Antibody recognition of a 2Fe-2S ferredoxin-type domain-containing protein

The target is a 2Fe-2S ferredoxin-type domain-containing protein from Bacteroidota: MPSDKSNIPLTLVYKGEYYPIRTYVNEYCSLMTLVSNRLAIPGFGLCCGMGSCGTCMVMMGSKHSSISRPVLACDIQVDDELSNTQINIPETRY

The starting antibody Fv, numbered sequentially along each chain, is: VH: EVTLKESGPALVKPTQTLTLTCTFSGFLFINPELQLGWIRQPPGKALEWLANIHKDDDKRYNPSLKNRLTISKDTSKNQVVLTMTNMDPVDTATYYCARTYYNRVDVWGQGTMVTVSS VL: DIQMTQSPSSLSASVGDRVTITCLASEDFPEALAWYQQKPGKAPKLLIYAADTLESGVPSRFSGSGSGTDYTLTISSLQPEDFATYYCQQKLFGITTFGGGTKVEIK

A model of the two together, with the target as the first chain:
Amino acid sequence: MPSDKSNIPLTLVYKGEYYPIRTYVNEYCSLMTLVSNRLAIPGFGLCCGMGSCGTCMVMMGSKHSSISRPVLACDIQVDDELSNTQINIPETRY
Amino acid sequence: EVTLKESGPALVKPTQTLTLTCTFSGFLFINPELQLGWIRQPPGKALEWLANIHKDDDKRYNPSLKNRLTISKDTSKNQVVLTMTNMDPVDTATYYCARTYYNRVDVWGQGTMVTVSS
Amino acid sequence: DIQMTQSPSSLSASVGDRVTITCLASEDFPEALAWYQQKPGKAPKLLIYAADTLESGVPSRFSGSGSGTDYTLTISSLQPEDFATYYCQQKLFGITTFGGGTKVEIK
């Protein structure tokens, strides 16, 4: 049974729009599934199975830091490590 | 130099549909973080956001006005068009074309005054 | 739904005064918070974005700050050209909301 309330805050950024959202541990099987569920992004994760194709690439950073790194969203668990992160999602191209 | 220029009627009768056109220049509308849109201001009152459009035709509307608004673009003419239905005297306002980068409006048109009266 | 409460609605001050305008946002998200100046008969002009970042060409006497949902615009030494109405704004989930405005009158 999922938590009675979402306690993991994070921010999705796509096309210059900010989406502050909340989730809970294992609400989704991966960050890729979370992003796909919360946003309508053409082509995101279409051919990404086990981190293979790069269509789930996002930039992960902290809300309190300018440092960010590229990650494959399919490789990232939905857990407390996401708390206060900022996920910048590029516009997917071919 | 980036510019936005509004055009449309200065006077509209109640119940009619308002159509406003914004012609933009000095930039290409190709950056996914840019939006073009409309903000209005009744005389002596606060700014009210109406609608935005992205280059890929994704659209956002003020929820309180969503059923009256349609935004569209014609990239071949560098134009963004707002249509607002069922106009009422309370809709009398200056209407601004606006460019938004991320979450901020960095370019404003000069505005066009639209009066709704019999 | 984002709601912005701006105070005061108007104020009068003398040249050289320190002026502070406040904005209560419904969301603790400074990255989405901006301030605008509007002079009579003119379009608004961006002053500050991301709560505290000064737009290019804006005089350094303007500054912004915020903690939680409380945001402030400060004019450290009011000048005659600062007679205007000031608006805060936040944009989240694709929705833009402006505060009610603060009219600053110079004595």

All structures and outcomes here are computed predictions, and none is confirmed by experiment.

The first design, heavy Q35Y with light F93Y, scores about level with the starting antibody, which remains the template for further replacements. Heavy Y35 preserves the hydrogen bond to target E17 and adds one to the backbone of target K15, a bond that heavy H54 loses. Light Y93 still touches target P20 but gives up Y19 and the backbone hydrogen bond with Y18. Gains and losses may cancel.

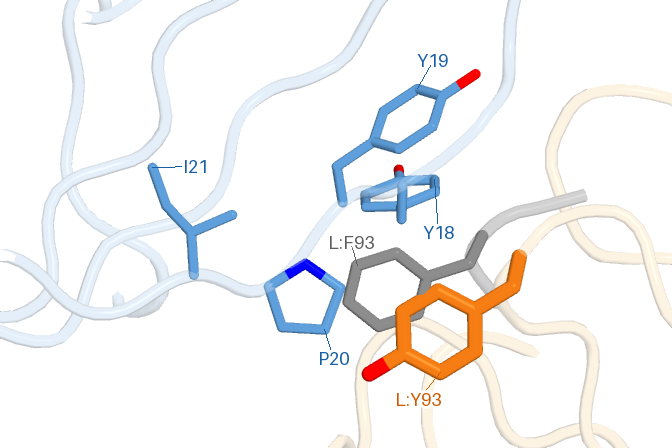
Light F93Y is shown with the old side chain gray, the new one orange, and target Y18, Y19, P20 and I21 blue. The close-ups each come from a single predicted structure, whose polar contacts are dashed; only those that persist from model to model count as bonds in the text.

Heavy D58S/Y102G is predicted to bind far more weakly. In the template, heavy D58 forms a salt bridge with target K15, and heavy Y102 lies against target V13, G16 and Y18. The variant cannot be placed reliably, and the missing charge, the missing ring or both could be responsible.

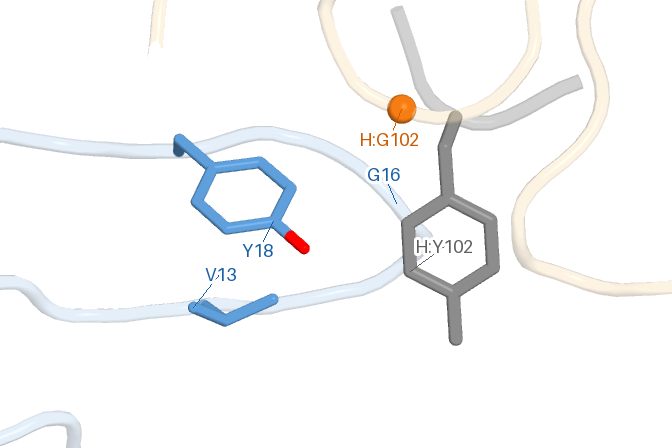
Heavy Y102G appears beside target V13, G16 and Y18.

Heavy Y102R with light G94R underperforms severely in silico, giving no dependable complex. One arginine puts a charge where a ring covered partly nonpolar surface. The other adds bulk where the light backbone hydrogen-bonds to target E17. Either could disturb the fit.

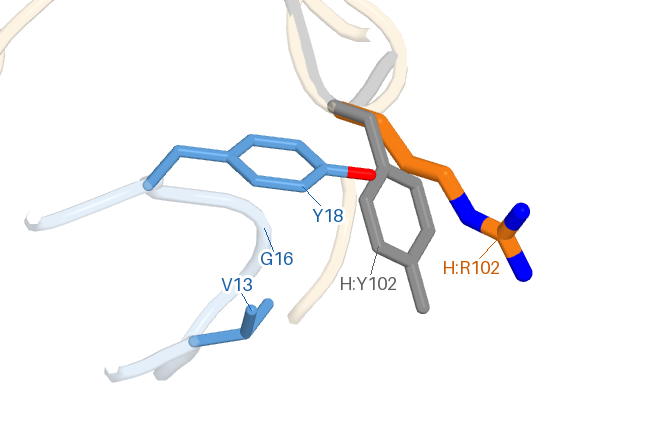
Heavy Y102R is overlaid on the template pose near target V13, G16 and Y18.

With heavy N103D and light P30A, the modelled interaction gets stronger, and this design becomes the template. Heavy 103 rests on target Y18 before and after, while light 30 has no consistent contact in either form. The differences lie elsewhere: target E17 gains a hydrogen bond from heavy H54 and a salt bridge from heavy R60, and light A32 meets target Y18 as light F29 leaves target T11 and Y18. The loops may settle differently, but neither replacement can be credited alone.

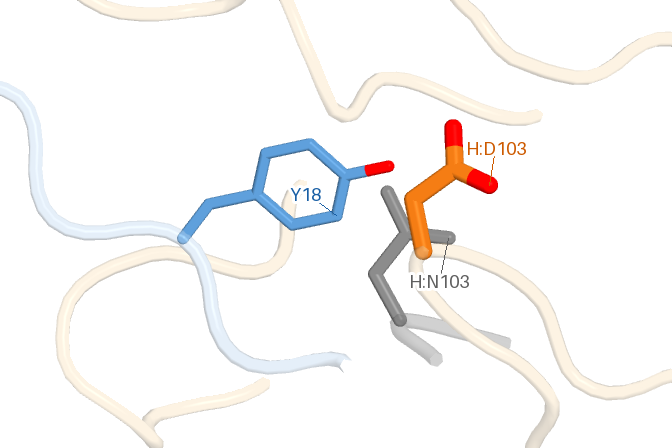
Heavy N103D is drawn with target Y18.

Heavy D56E with light A50P/F93A is computed to be highly unfavorable. No trustworthy structure emerges, but three contacts are at risk. Glutamate lengthens the side chain that pairs with target K15, proline constrains a backbone that hydrogen-bonds to target K63, and alanine removes the ring lying on target Y19 and P20.

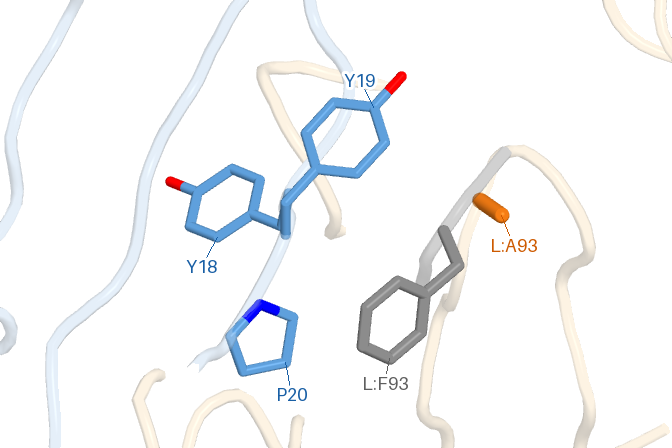
Light F93A is seen with target Y18, Y19 and P20.

Heavy D56Y with light E31T is far inferior by the score, and its placement is uncertain. The design removes an acidic partner of target K15 and shortens the light side chain that touches target K63. The pair does not separate these effects.

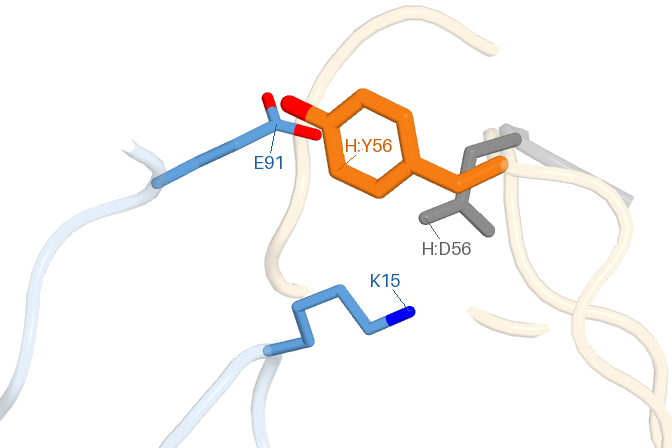
Heavy D56Y is laid onto the template pose beside target K15 and E91.

Heavy D56Y alone is also predicted to bind far more weakly, again without a settled complex, so this replacement suffices for a large loss. Although the aspartate sits near the like charge of target E91, its salt bridge to K15 appears to matter more. Tyrosine cannot supply that charge and may also be too large.

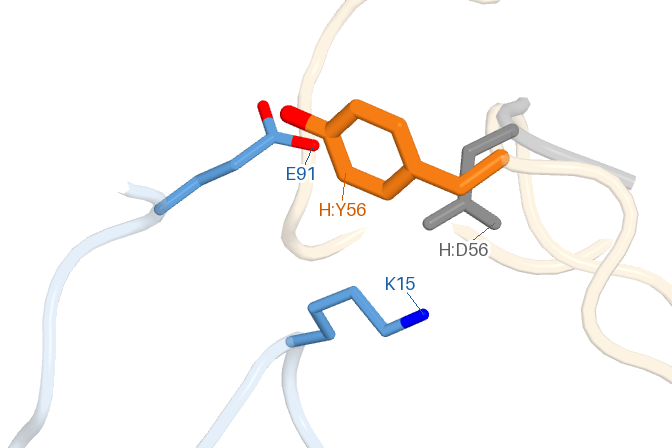
Heavy D56Y, as a single replacement, is superimposed on the template pose with target K15 and E91.

Heavy D103P makes the modelled interaction much weaker and leaves the binding geometry unresolved. The aspartate it replaces lies against target Y18. Proline restricts the backbone and lacks an amide hydrogen, so it may distort the CDR-H3 loop that also carries heavy Y102.

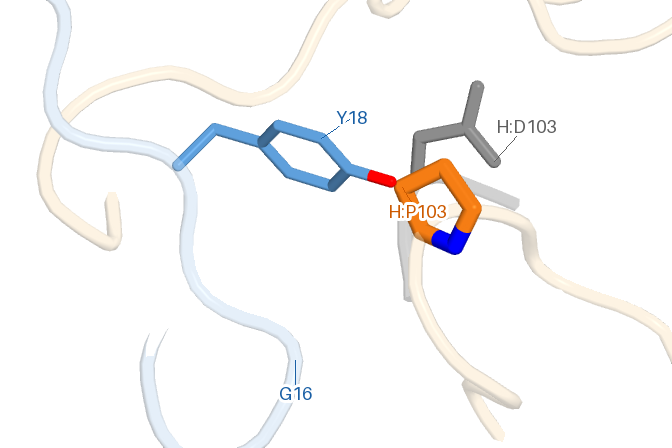
Heavy D103P is placed on the template pose next to target G16 and Y18.

Heavy P32S/H54Y underperforms in silico. Serine keeps proline's contact with target E91. Tyrosine still touches target K15 and hydrogen-bonds to E17, but histidine's bond to the K15 backbone disappears, as does the salt bridge from heavy R60 to target E17. The larger ring may crowd this polar cluster, though serine could contribute to the loss.

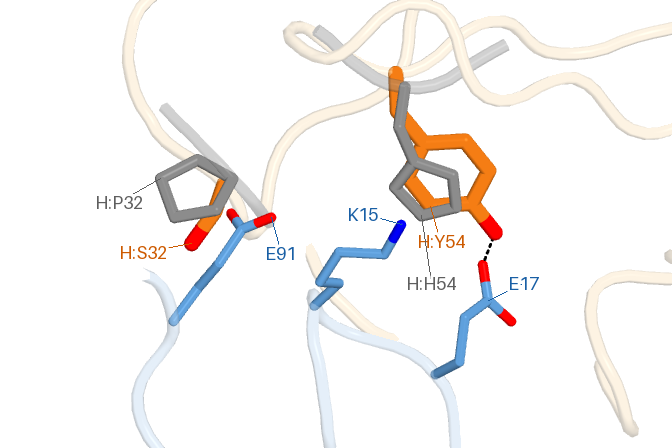
Heavy P32S/H54Y is shown among target K15, E17 and E91.

Heavy D103L with light L92F is computed to be strongly unfavorable, and no credible arrangement is found. The original residues contact target Y18 and P20, respectively. A branched leucine or a bulky phenylalanine might fit poorly there, but the cause remains open.

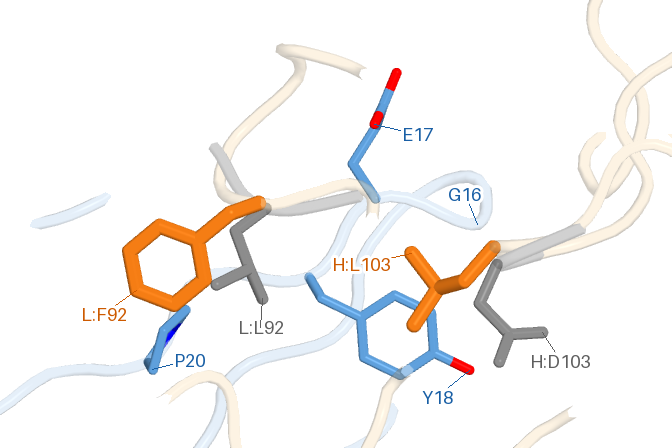
Heavy D103L and light L92F are overlaid on the template pose with target G16, E17, Y18 and P20.

Heavy D103M is predicted to bind more tightly and is carried forward as the template. Methionine lies on target Y18 as aspartate did, and its flexible, unbranched, nonpolar side chain plausibly adapts better to the ring. Elsewhere, light A30 gains contact with target T11, while light K91 loses a hydrogen bond to the backbone of target G16.

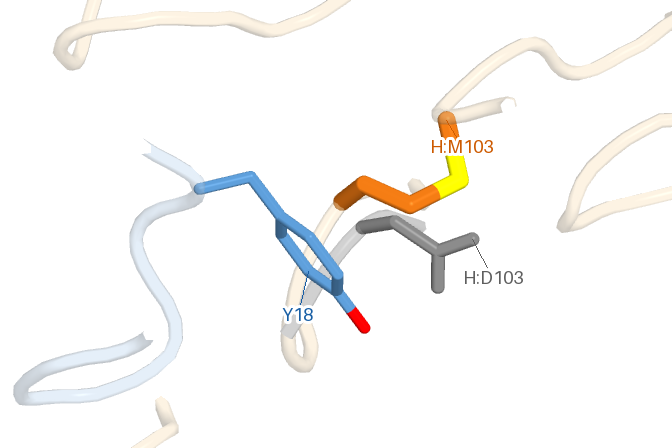
Heavy D103M appears next to target Y18.

Light F93K is greatly inferior by the score. Lysine retains both the backbone hydrogen bond with target Y18 and the contacts with Y19 and P20, and only a contact between light F29 and target R22 is lost. These changes hardly explain so large a drop. Possibly this ring-lined surface accommodates a charged chain much less well than an aromatic one.

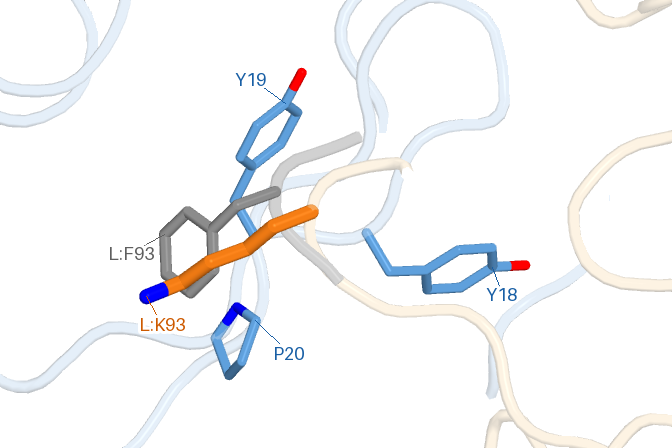
Light F93K is drawn against target Y18, Y19 and P20.

Heavy P32L/K55S with light L92V outperforms the template in silico and takes its place. Heavy L32 rests against target K15 and E91, which proline only grazed, while heavy S55 gives up the salt bridge to target E91. Light V92 stays on target P20. Around them, heavy E33 reaches target K15, light A30 reaches target P20, light E31 hydrogen-bonds to target H64, and heavy D56 is no longer close to target E91. Closer packing and less repulsion may outweigh the lost salt bridge and the contacts of light F29 with target P9 and P20, although no replacement is isolated.

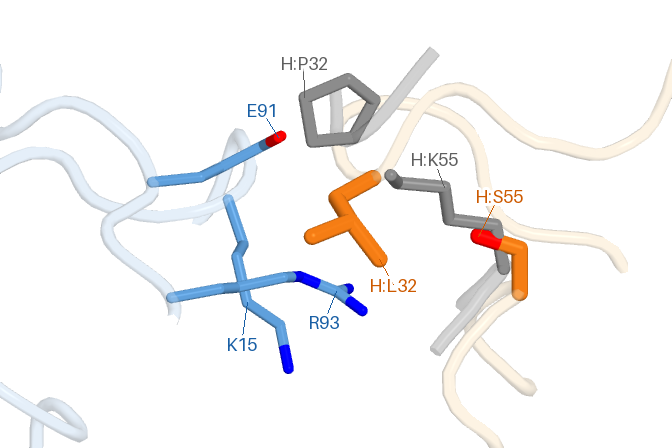
Heavy P32L/K55S is shown with target K15, E91 and R93.

Light F29Q leaves the modelled interaction essentially unchanged, and the template is kept. Phenylalanine by now only brushes target P20, and glutamine finds no lasting partner. Light F93 gains contact with target I21, while light E31 loses its bond to target H64. Light 29 seems peripheral in this template.

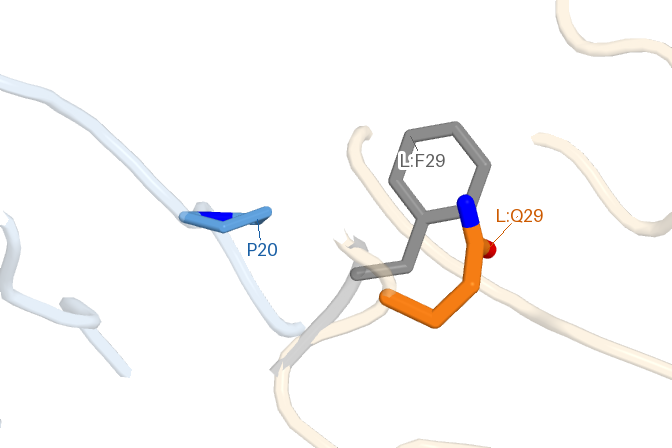
Light F29Q is seen near target P20.

Heavy Q35N/H54Q/R60Y is predicted to bind more weakly. All three original residues engage target E17, through hydrogen bonds or a salt bridge, and none of the new ones does. Heavy N35 makes no consistent contact, heavy Q54 bonds to the backbone of target K15, and heavy Y60 skims target Y19. A backbone bond from light G94 to target E17 appears, but it seems too little to compensate.

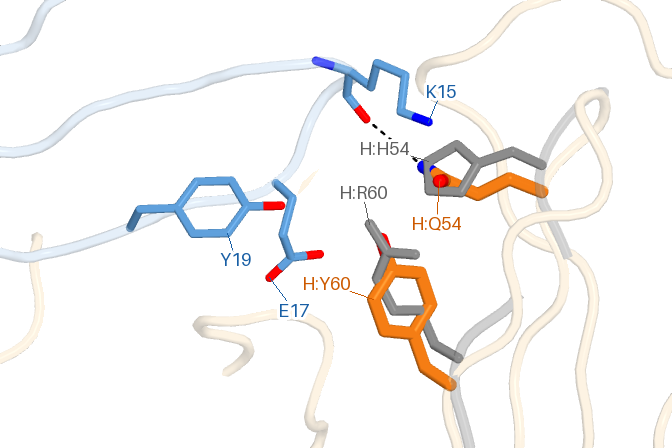
Heavy H54Q/R60Y appears with target K15, E17 and Y19.

With heavy N31Y/L32F/D56L, the modelled interaction gets far weaker and no reliable complex results. Heavy N31 has no regular contact to lose, but heavy L32 touches target K15 and E91, and heavy D56 pairs with target K15. Losing that charge would fit the D56Y result, although the two new rings may also interfere.

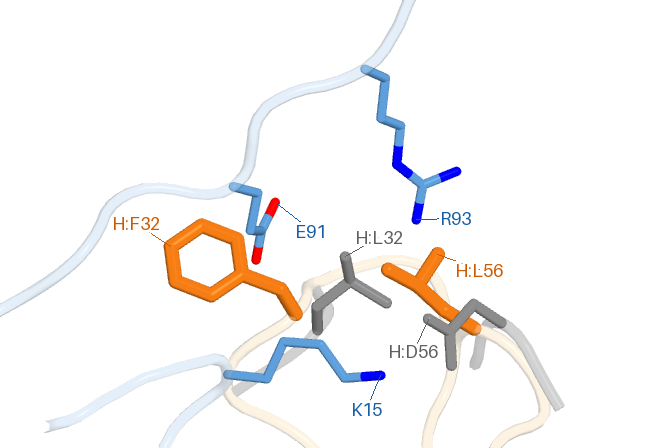
Heavy L32F/D56L is laid onto the template pose near target K15, E91 and R93.

Heavy Q35Y with light K91V underperforms by a wide margin in silico, with no well-defined placement. Both original residues bond to target E17. Since heavy Q35Y is tolerated in the first design, loss of the light K91 salt bridge is the likelier cause, though the surrounding sequence differs.

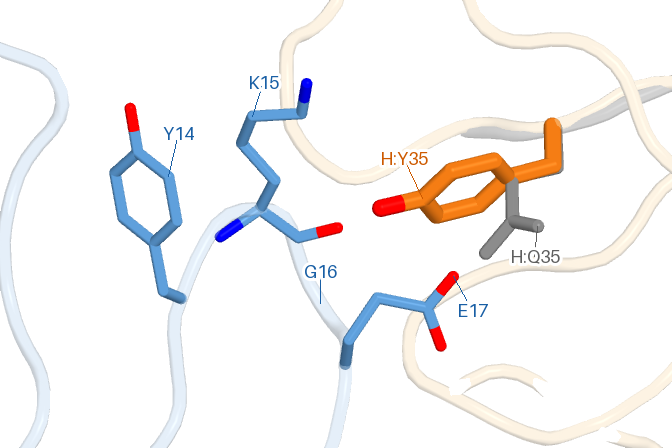
Heavy Q35Y is superimposed on the template pose with target Y14, K15, G16 and E17.

The best design overall carries heavy P32L/K55S/N103M and light P30A/L92V. It has a confidently modelled interface and is predicted to bind far more tightly than the starting antibody. Its sequence is: VH: EVTLKESGPALVKPTQTLTLTCTFSGFLFINLELQLGWIRQPPGKALEWLANIHSDDDKRYNPSLKNRLTISKDTSKNQVVLTMTNMDPVDTATYYCARTYYMRVDVWGQGTMVTVSS VL: DIQMTQSPSSLSASVGDRVTITCLASEDFAEALAWYQQKPGKAPKLLIYAADTLESGVPSRFSGSGSGTDYTLTISSLQPEDFATYYCQQKVFGITTFGGGTKVEIK

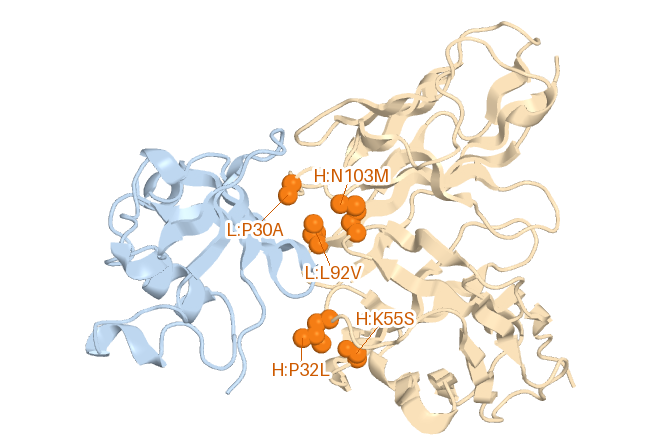
The whole final complex shows the target in pale blue and the antibody in pale orange, with side chains that differ from the start as orange spheres.

The predictions favor a binder that surrounds target K15 and E17 with complementary groups. For K15, that means aspartates at heavy 56 and 58, with the clearest evidence at 56. For E17, it means the positive charges of heavy R60 and light K91, supported by hydrogen bonds from heavy Q35 and H54.

Over target V13 and Y18 to P20, the predictions favor aromatic rings at heavy 102 and light 93 and a flexible, nonpolar methionine at heavy 103. Leucine at heavy 32, serine at heavy 55, alanine at light 30 and valine at light 92 are supported only in combination, and the salt bridge to target E91 appears dispensable. The predictions argue against proline at heavy 103, lysine at light 93, a bulky neutral residue at heavy 56, and combinations that strip target K15 or E17 of their charged partners.